Variants of a minibinder against Mediator subunit 31

The target is Mediator of RNA polymerase II transcription subunit 31, from Oomycota.

Target sequence: MSSAEVPSNDIRFQMELEFIQCLASPAYLNFLAINRYFENPAFMNYLQYLKYWKLPQYAKYIVYPHCLAFLDMLDDERFRQMIAREDFMTLVHGQQFYHWQTFLNNRSEGKPEDAVSSAETPAATTTAETS

Starting binder sequence: SGLTLQEQMRIFVELARRLRDLPAALQAGGDNMAEVEEQYRELIEEMAEALPEALENLREAAREYPGNPFVESLLLLVEIFTAYVEDQRRKMQ

Here is the predicted structure of the unmutated complex.
């Protein structure tokens, strides 16, 4: 008779935190789309469950908060289908995601630099002058 | 065996955290792109080495505790990460 151990709830919490933040990566979203995870109802229900990370007491642990915006966008079947395309993934990977998010969610407009979203969020945009 | 399932999952959480952070570093560009790409490759291989035993142990836990939502959630996440890591390894070859 063998008894497998069950990891602590703290491990579940930490794994969920890391998984939800991977949703900030367009390449990861593309992977999920191509492998048809968005066609699995149980997986989509799990994504709905993960929306509790939007509550302030959980959101404070998130390093890449735009993962929460992507989580909301995954409710849209059109977004799920489009992120499977390499050209759309590349567009989202660029600065257009921050611009589109700001444009679509105008009711809680953030910083004045939202139209140039790369200047606000990623510090690496300082080299954008010559591309 | 030296590591419990709990310890394996802690190691995996750390690897997943590093996986989360490295793509942002790659997007930042800079003078050390080759070094960052090598760190990414090393991380993917490190995860690929850790995942098979962890996955096996989680499947065993799922058989011992059928219907346990905590175990089922962890199994789902580790399976997804395993598939992602394997996909990334193929792309780096």
């Amino acid at each position: 008779m063998s008894s497998a151990e069950v990891p602590s709830n703290d491990i579940r919490f930490q794994m969920e935190l890391e998984f939800i933040q991977c949703l900030a990566s367009p390449a990861y979203l593309n992977f999920l789309a191509i492998n048809r995870y968005f066609e699995n109802p149980a997986f989509m229900n799990y994504l709905q469950y993960l929306k509790y990370w939007k509550l302030p007491q959980y959101a404070k642990y998130i390093v890449y908060p735009h993962c929460l915006a992507f989580l909301d966008m995954l409710d849209d079947e059109r977004f799920r289908q489009m992120i499977a395309r390499e050209d759309f993934m590349t567009l989202v990977h660029g600065q257009q995601f921050y611009h589109w998010q700001t444009f679509l969610n105008n009711r809680s407009e953030g910083k004045p630099e939202d139209a140039v979203s790369s200047a606000e969020t990623p510090a690496a945009t300082t080299t954008a002058e010559t591309s | 065996s030296g590591l419990t399932l709990q310890e394996q999952m802690r190691i995996f959480v750390e690897l997943a955290r590093r996986l989360r952070d490295l793509p942002a570093a790659l997007q930042a560009g800079g003078d050390n792109m080759a070094e960052v790409e090598e760190q990414y490759r090393e991380l993917i291989e490190e995860m690929a080495e850790a995942l098979p035993e962890a996955l096996e142990n989680l499947r065993e836990a799922a058989r011992e505790y059928p219907g346990n939502p905590f175990v089922e959630s962890l199994l789902l996440l580790v399976e997804i990460f395993t598939a992602y890591v394997e996909d990334q390894r193929r792309k780096m070859q």

All structures and changes in binding described here are computed predictions, unconfirmed by measurement.

The starting binder is the first reference, the design to beat. The first variant makes two mutations in its first helix, R10E and R20M. Binder R10 rests against target I11, while R20 forms a salt bridge with target E18 and touches Q21 and Y64. With both mutations, affinity is predicted to increase, and this variant becomes the reference. E10 still meets target I11. M20 gives up the salt bridge but lies against target Q21, C22, S25 and Y64. A flexible, nonpolar chain may suit this patch better than a charged one, although the gain cannot be assigned to either mutation alone.

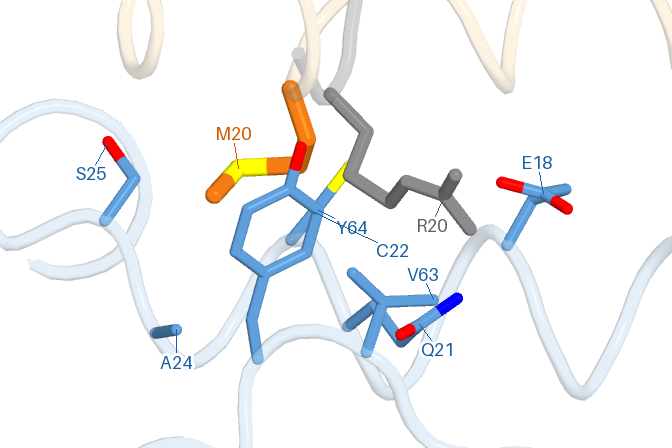
R20M near target E18, Q21, C22, S25 and Y64, with the old side chain gray, the new one orange and target residues blue. Here and below, any dashes link polar atoms that lie close in one sampled model; the discussion ignores those that don't recur across predictions.

Q27T alters a first-helix glutamine that hydrogen-bonds to target H93 and lies against both H93 and F97. The Q27T variant loses predicted affinity and is set aside. Threonine only grazes target H93, probably because its short, branched side chain lacks the reach of glutamine.

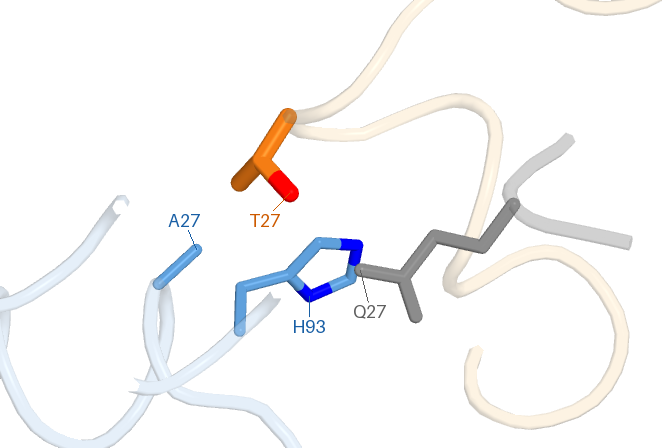
Q27T near target A27 and H93, with the old binder overlaid on the new pose.

E64R reverses a charge in the binder's second helix, where the glutamate touches target A4. This variant is about level with the reference in predicted binding, so E64 stays. The arginine forms a salt bridge with target E5, while binder Y65 loses its hydrogen bond to the backbone of target A4. The two changes may offset each other.

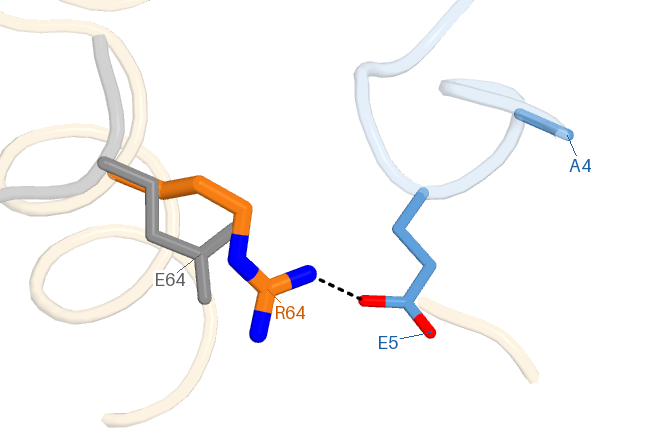
E64R beside target A4 and E5.

M20S puts a small polar residue in place of the methionine that spans target Q21, C22, S25 and Y64. The prediction for M20S is a setback, and methionine is retained. Serine hydrogen-bonds to target E18 and still touches Q21, but leaves the rest of the patch. The new bond apparently cannot repay the lost packing.

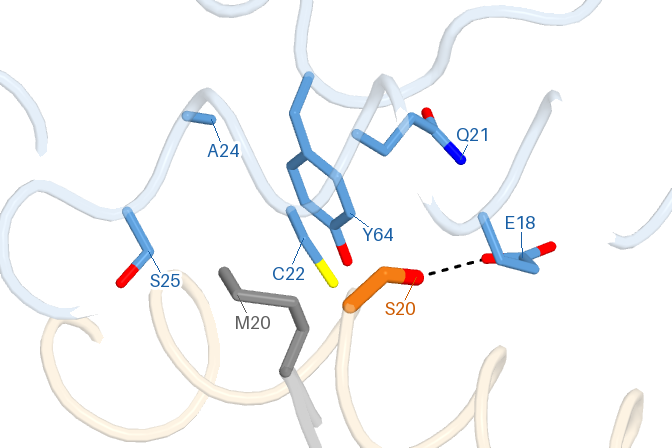
M20S among target E18, Q21, C22, S25 and Y64.

A24G and Q27E come together in the first helix. Binder A24 sits against target Y64, and Q27 engages target H93 and F97. With this pair in place, the binder is expected to bind less well, and neither mutation is kept. Glycine makes no lasting contact, and glutamate touches target H93 without the hydrogen bond or the contact with F97. Either loss could matter, as could the tendency of glycine to loosen a helix.

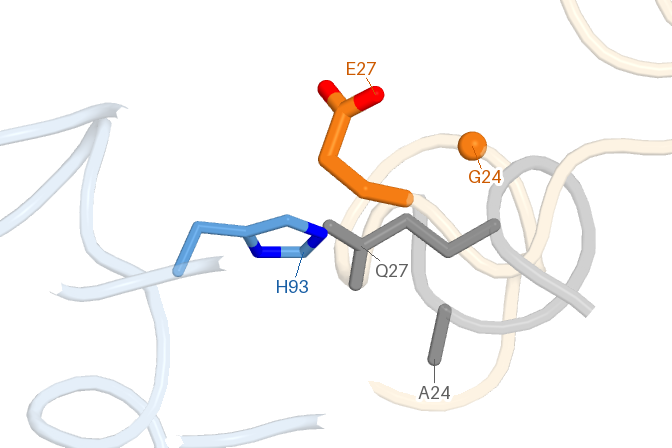
Q27E and A24G with target H93, the old binder overlaid on the new pose.

Y84T lies in the third helix, where the binder's tyrosine meets the aromatic rings of target Y28 and F31. With Y84T, affinity is predicted to fall sharply, so the reference stands. Threonine still touches both target residues, and a few contacts shift elsewhere. The likely difference is one of area, since a small side chain can reach the same neighbors as a ring while covering much less of them.

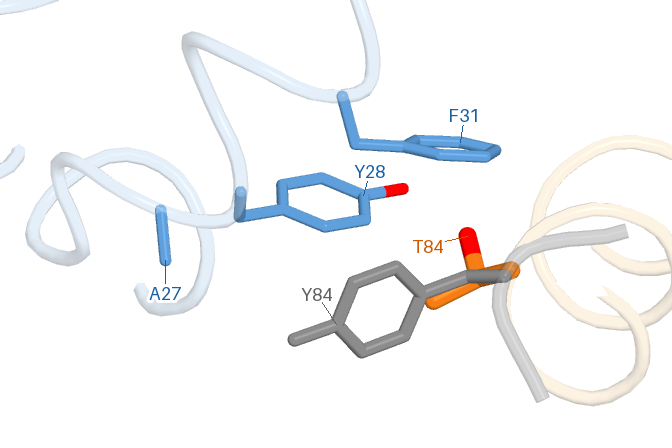
Y84T beside target A27, Y28 and F31.

The next variant combines A16G with Y84I. Binder A16, in the first helix, touches target E18, and Y84 rests on target Y28 and F31. The variant loses a great deal of predicted affinity and is dropped. Glycine scarcely reaches target E18, while isoleucine keeps both aromatic partners. Together with Y84T, this suggests that a branched side chain is a poor substitute for the ring, though A16G may share the blame here.

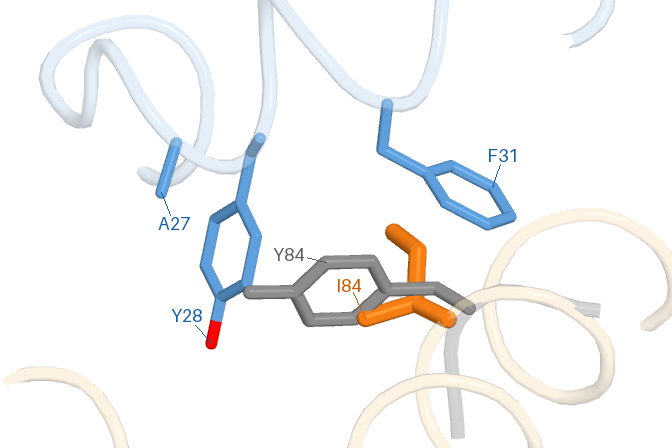
Y84I beside target A27, Y28 and F31.

A83F enlarges a third-helix alanine that touches target F31. This variant is modelled as a weaker binder than the reference, and alanine stays. Phenylalanine meets the same target residue and finds no new partner, while binder Y65 loses its hydrogen bond to target A4. The contacts offer no clear explanation, though the ring may be awkward to fit where a methyl group suffices.

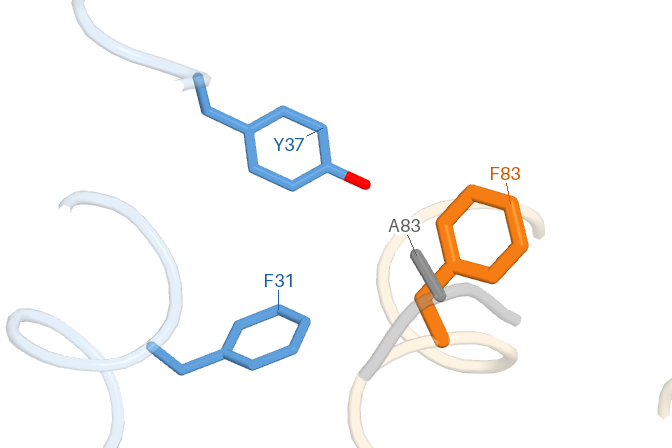
A83F near target F31 and Y37.

M9L and M20R replace two first-helix methionines. Binder M9 touches target P7 and I11, and M20 covers the patch around target C22 and Y64. The computed result is a setback, so both methionines remain. Leucine keeps the contacts of M9 and adds target M15. Arginine restores the salt bridge with target E18 but gives up C22 and S25. This again fits a preference for packing over charge at binder position 20, although M9L is not tested separately.

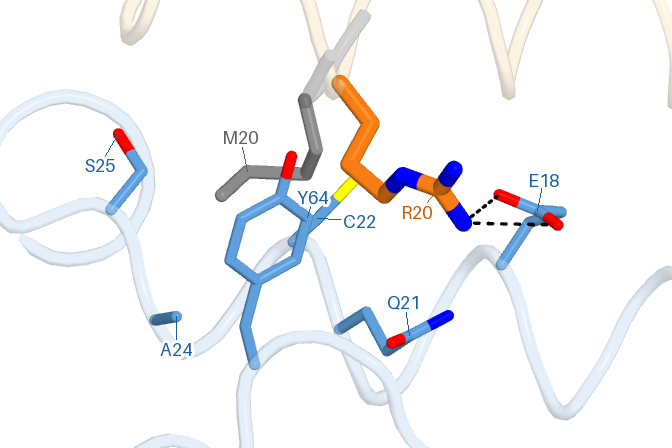
M20R among target E18, Q21, C22, S25 and Y64.

V78M lengthens a third-helix valine that only just reaches target M15. With V78M in place, the binder is expected to bind about as well as before, and the mutation is not adopted. Both the new methionine and binder M9 now meet target M15, while binder L77 loses contact with target E16. Several binder residues already surround target M15, so further packing there may add little.

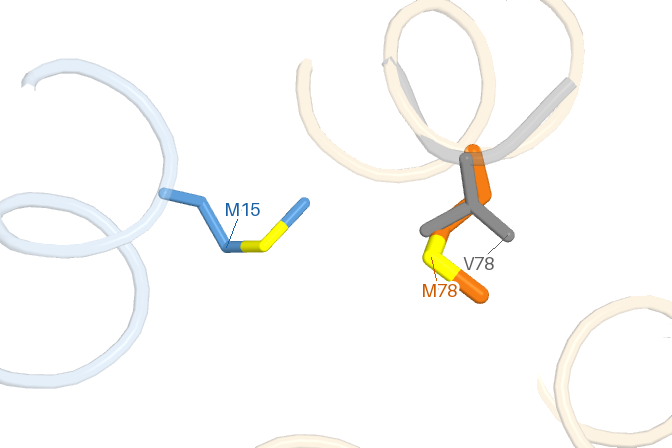
V78M beside target M15.

Q6V replaces a glutamine early in the first helix that hydrogen-bonds to both the backbone and the side chain of target S8. With Q6V, affinity is predicted to decrease, and glutamine is kept. Valine touches target E5 instead. Its side chain cannot form hydrogen bonds, so losing the polar link to target S8 is the likely cost.

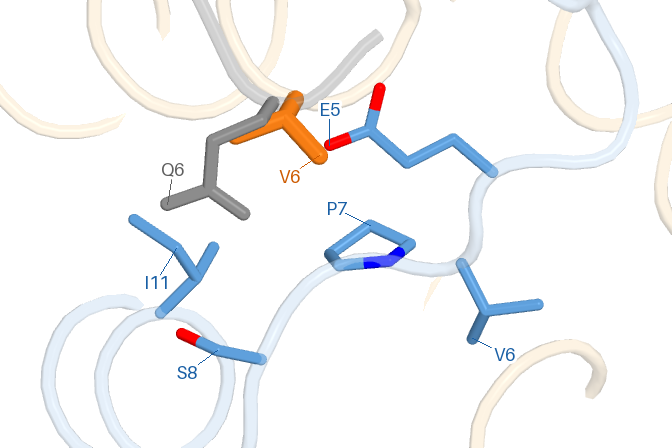
Q6V near target E5, P7, S8 and I11.

F70V shrinks a third-helix phenylalanine that lies across target V6, P7, S8, N9 and R12. The F70V variant gains predicted affinity and becomes the reference, carrying R10E and R20M with it. Valine keeps all those partners except S8. Among other shifts, binder N68 now meets target V6, and binder S73 meets target R12. The smaller side chain may let this part of the binder settle more comfortably where the target's opening loop enters a helix.

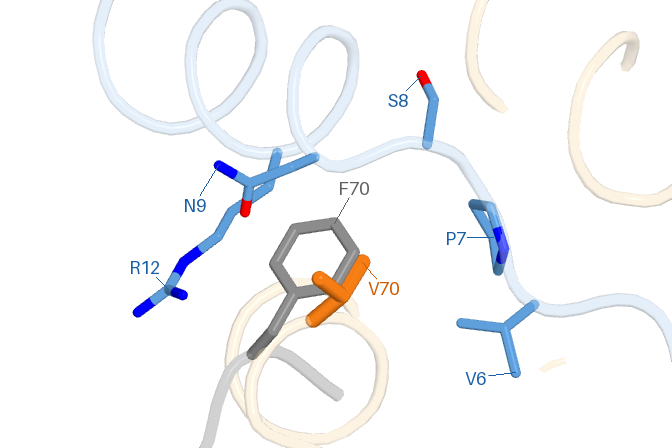
F70V among target V6, P7, S8, N9 and R12.

E64M and P69Y alter the second and third helices. In the new reference, binder E64 hydrogen-bonds to target S3, and P69 brushes target R12. This variant is essentially no different in predicted binding and is not carried forward. Methionine touches target A4, while tyrosine lies against target R12 and hydrogen-bonds to Y49. However, binder Y65 loses its hydrogen bond to target A4, and binder S73 loses those to target E16 and Y46, so gains and losses may cancel.

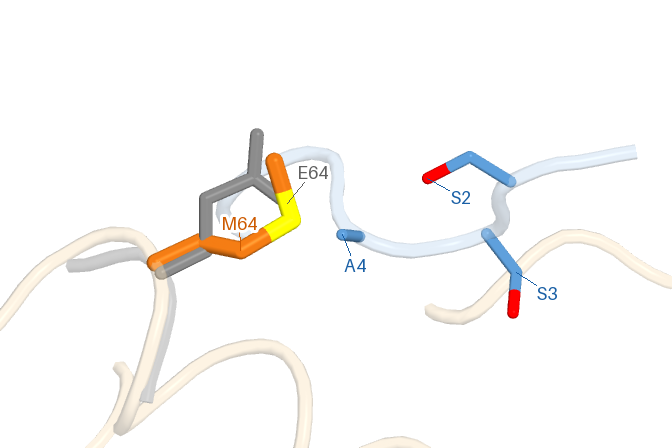
E64M beside target S2, S3 and A4.

D31Y and V70H change a binder loop residue with no stable target contact and the valine that meets target V6, P7, N9 and R12. The prediction for the pair is a setback, leaving the reference as it is. Y31 also finds no lasting partner. Histidine hydrogen-bonds to target N9 and R12 but leaves V6 and P7, and binder N68 also parts from target V6. Losing that nonpolar packing is a plausible cause, though an effect of D31Y cannot be excluded.

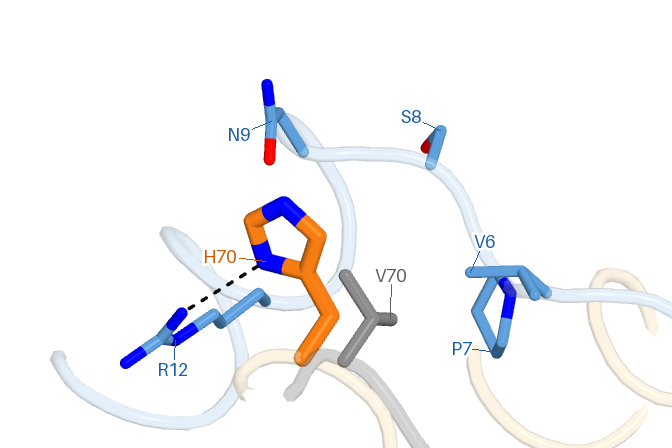
V70H among target V6, P7, S8, N9 and R12.

E64L replaces the binder glutamate that hydrogen-bonds to target S3. With E64L in place, the binder is expected to bind much the same, and E64 stays. Leucine loses the bond and only skims target A4. Arginine, methionine and leucine at this position all appear in neutral variants, which suggests that its contacts near the end of the target chain contribute little.

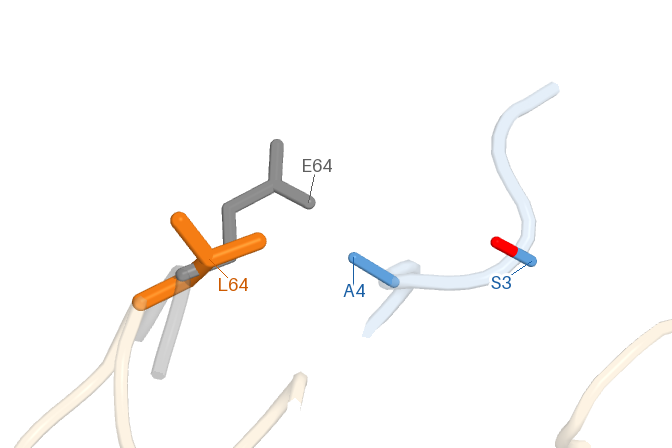
E64L beside target S3 and A4.

G2A adds a methyl group in the binder's opening loop, where glycine has no persistent contact with the target. With G2A, affinity is predicted to stay about where it is, and the reference is unchanged. Alanine makes no persistent contact either, as would be expected for a position outside the interface.

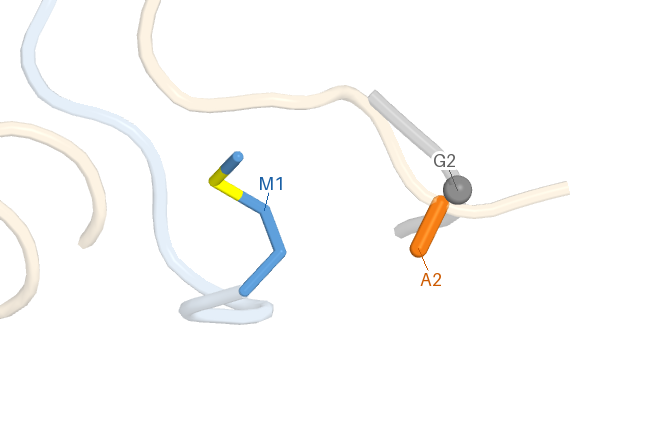
G2A with target M1.

F12R replaces a first-helix phenylalanine that rests against target M15. The F12R variant loses predicted affinity by a wide margin and is rejected. The arginine hardly touches that methionine, and farther away binder A24 parts from target Y64 and binder Y65 loses its bond to target A4. A charge is probably poorly tolerated in this nonpolar cluster, and removing the ring may also disturb the binder's own packing.

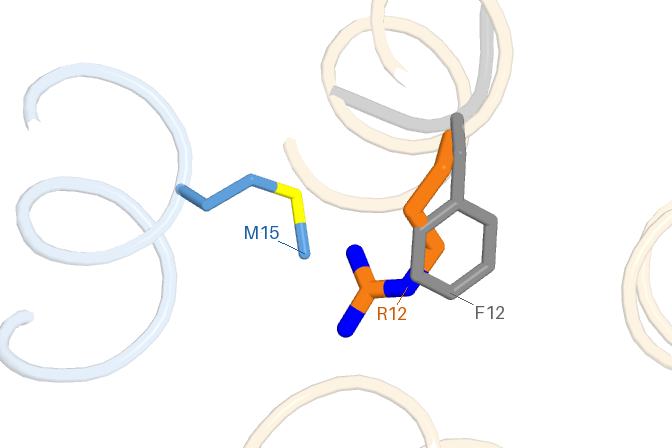
F12R beside target M15.

A28L and L77F enlarge residues in the first and third helices. Binder A28 grazes target W100, while L77 sits among target M15, E16, F19 and Y46. This variant is modelled as a weaker binder than the reference, and neither mutation is kept. L28 makes only glancing contact with target F97 and L104. F77 holds target M15 and F19 but loses E16 and Y46, and binder A16 and M20 also shed contacts. The rigid ring may fit less well than leucine, although the two mutations cannot be separated.

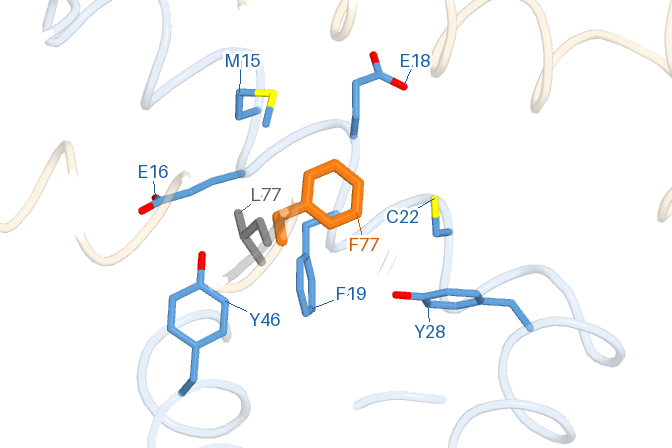
L77F among target M15, E16, F19 and Y46.

The best design overall carries R10E, R20M and F70V. It is predicted to bind far better than the starting binder, and its interface is modelled with confidence.

Final binder sequence: SGLTLQEQMEIFVELARRLMDLPAALQAGGDNMAEVEEQYRELIEEMAEALPEALENLREAAREYPGNPVVESLLLLVEIFTAYVEDQRRKMQ

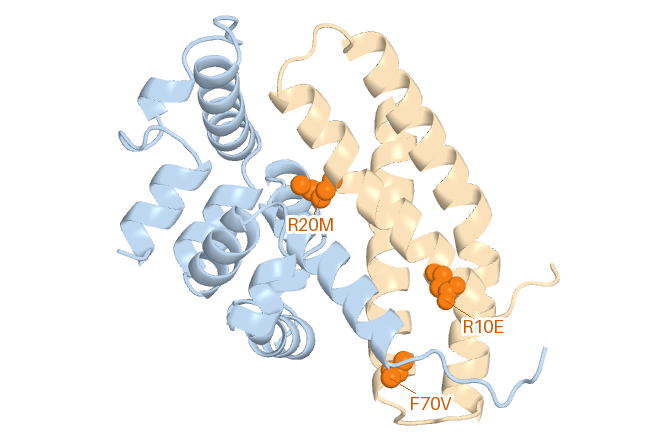
The final complex, with the target pale blue, the binder pale orange and the side chains that differ from the start as orange spheres.

The predictions favor a binder whose first and third helices present nonpolar side chains of well-matched size. The clearest preferences are for aromatic rings at binder position 12, against target M15, and at position 84, against target Y28 and F31. Binder position 20 does best with a long, uncharged methionine reaching target C22 and Y64, and position 70 with a compact valine against target V6 and P7. Alanine is favored at binder position 83 and, less certainly, leucine at 77. Toward the two ends of the interface, binder positions 6 and 27 favor glutamines long enough to reach target S8 and H93.

The predictions argue against trading the ring at binder position 12 for a charge or the ring at 84 for a small branched residue, against shortening the side chains at 6, 20 or 27, and against large rings at 70 or 83. Glycine in the first helix also looks unfavorable, though it is tried only alongside other mutations. The substitutions tried at binder positions 2, 64, 69 and 78 make little difference, even when they add contacts, so a new salt bridge or hydrogen bond is best weighed against whatever it displaces.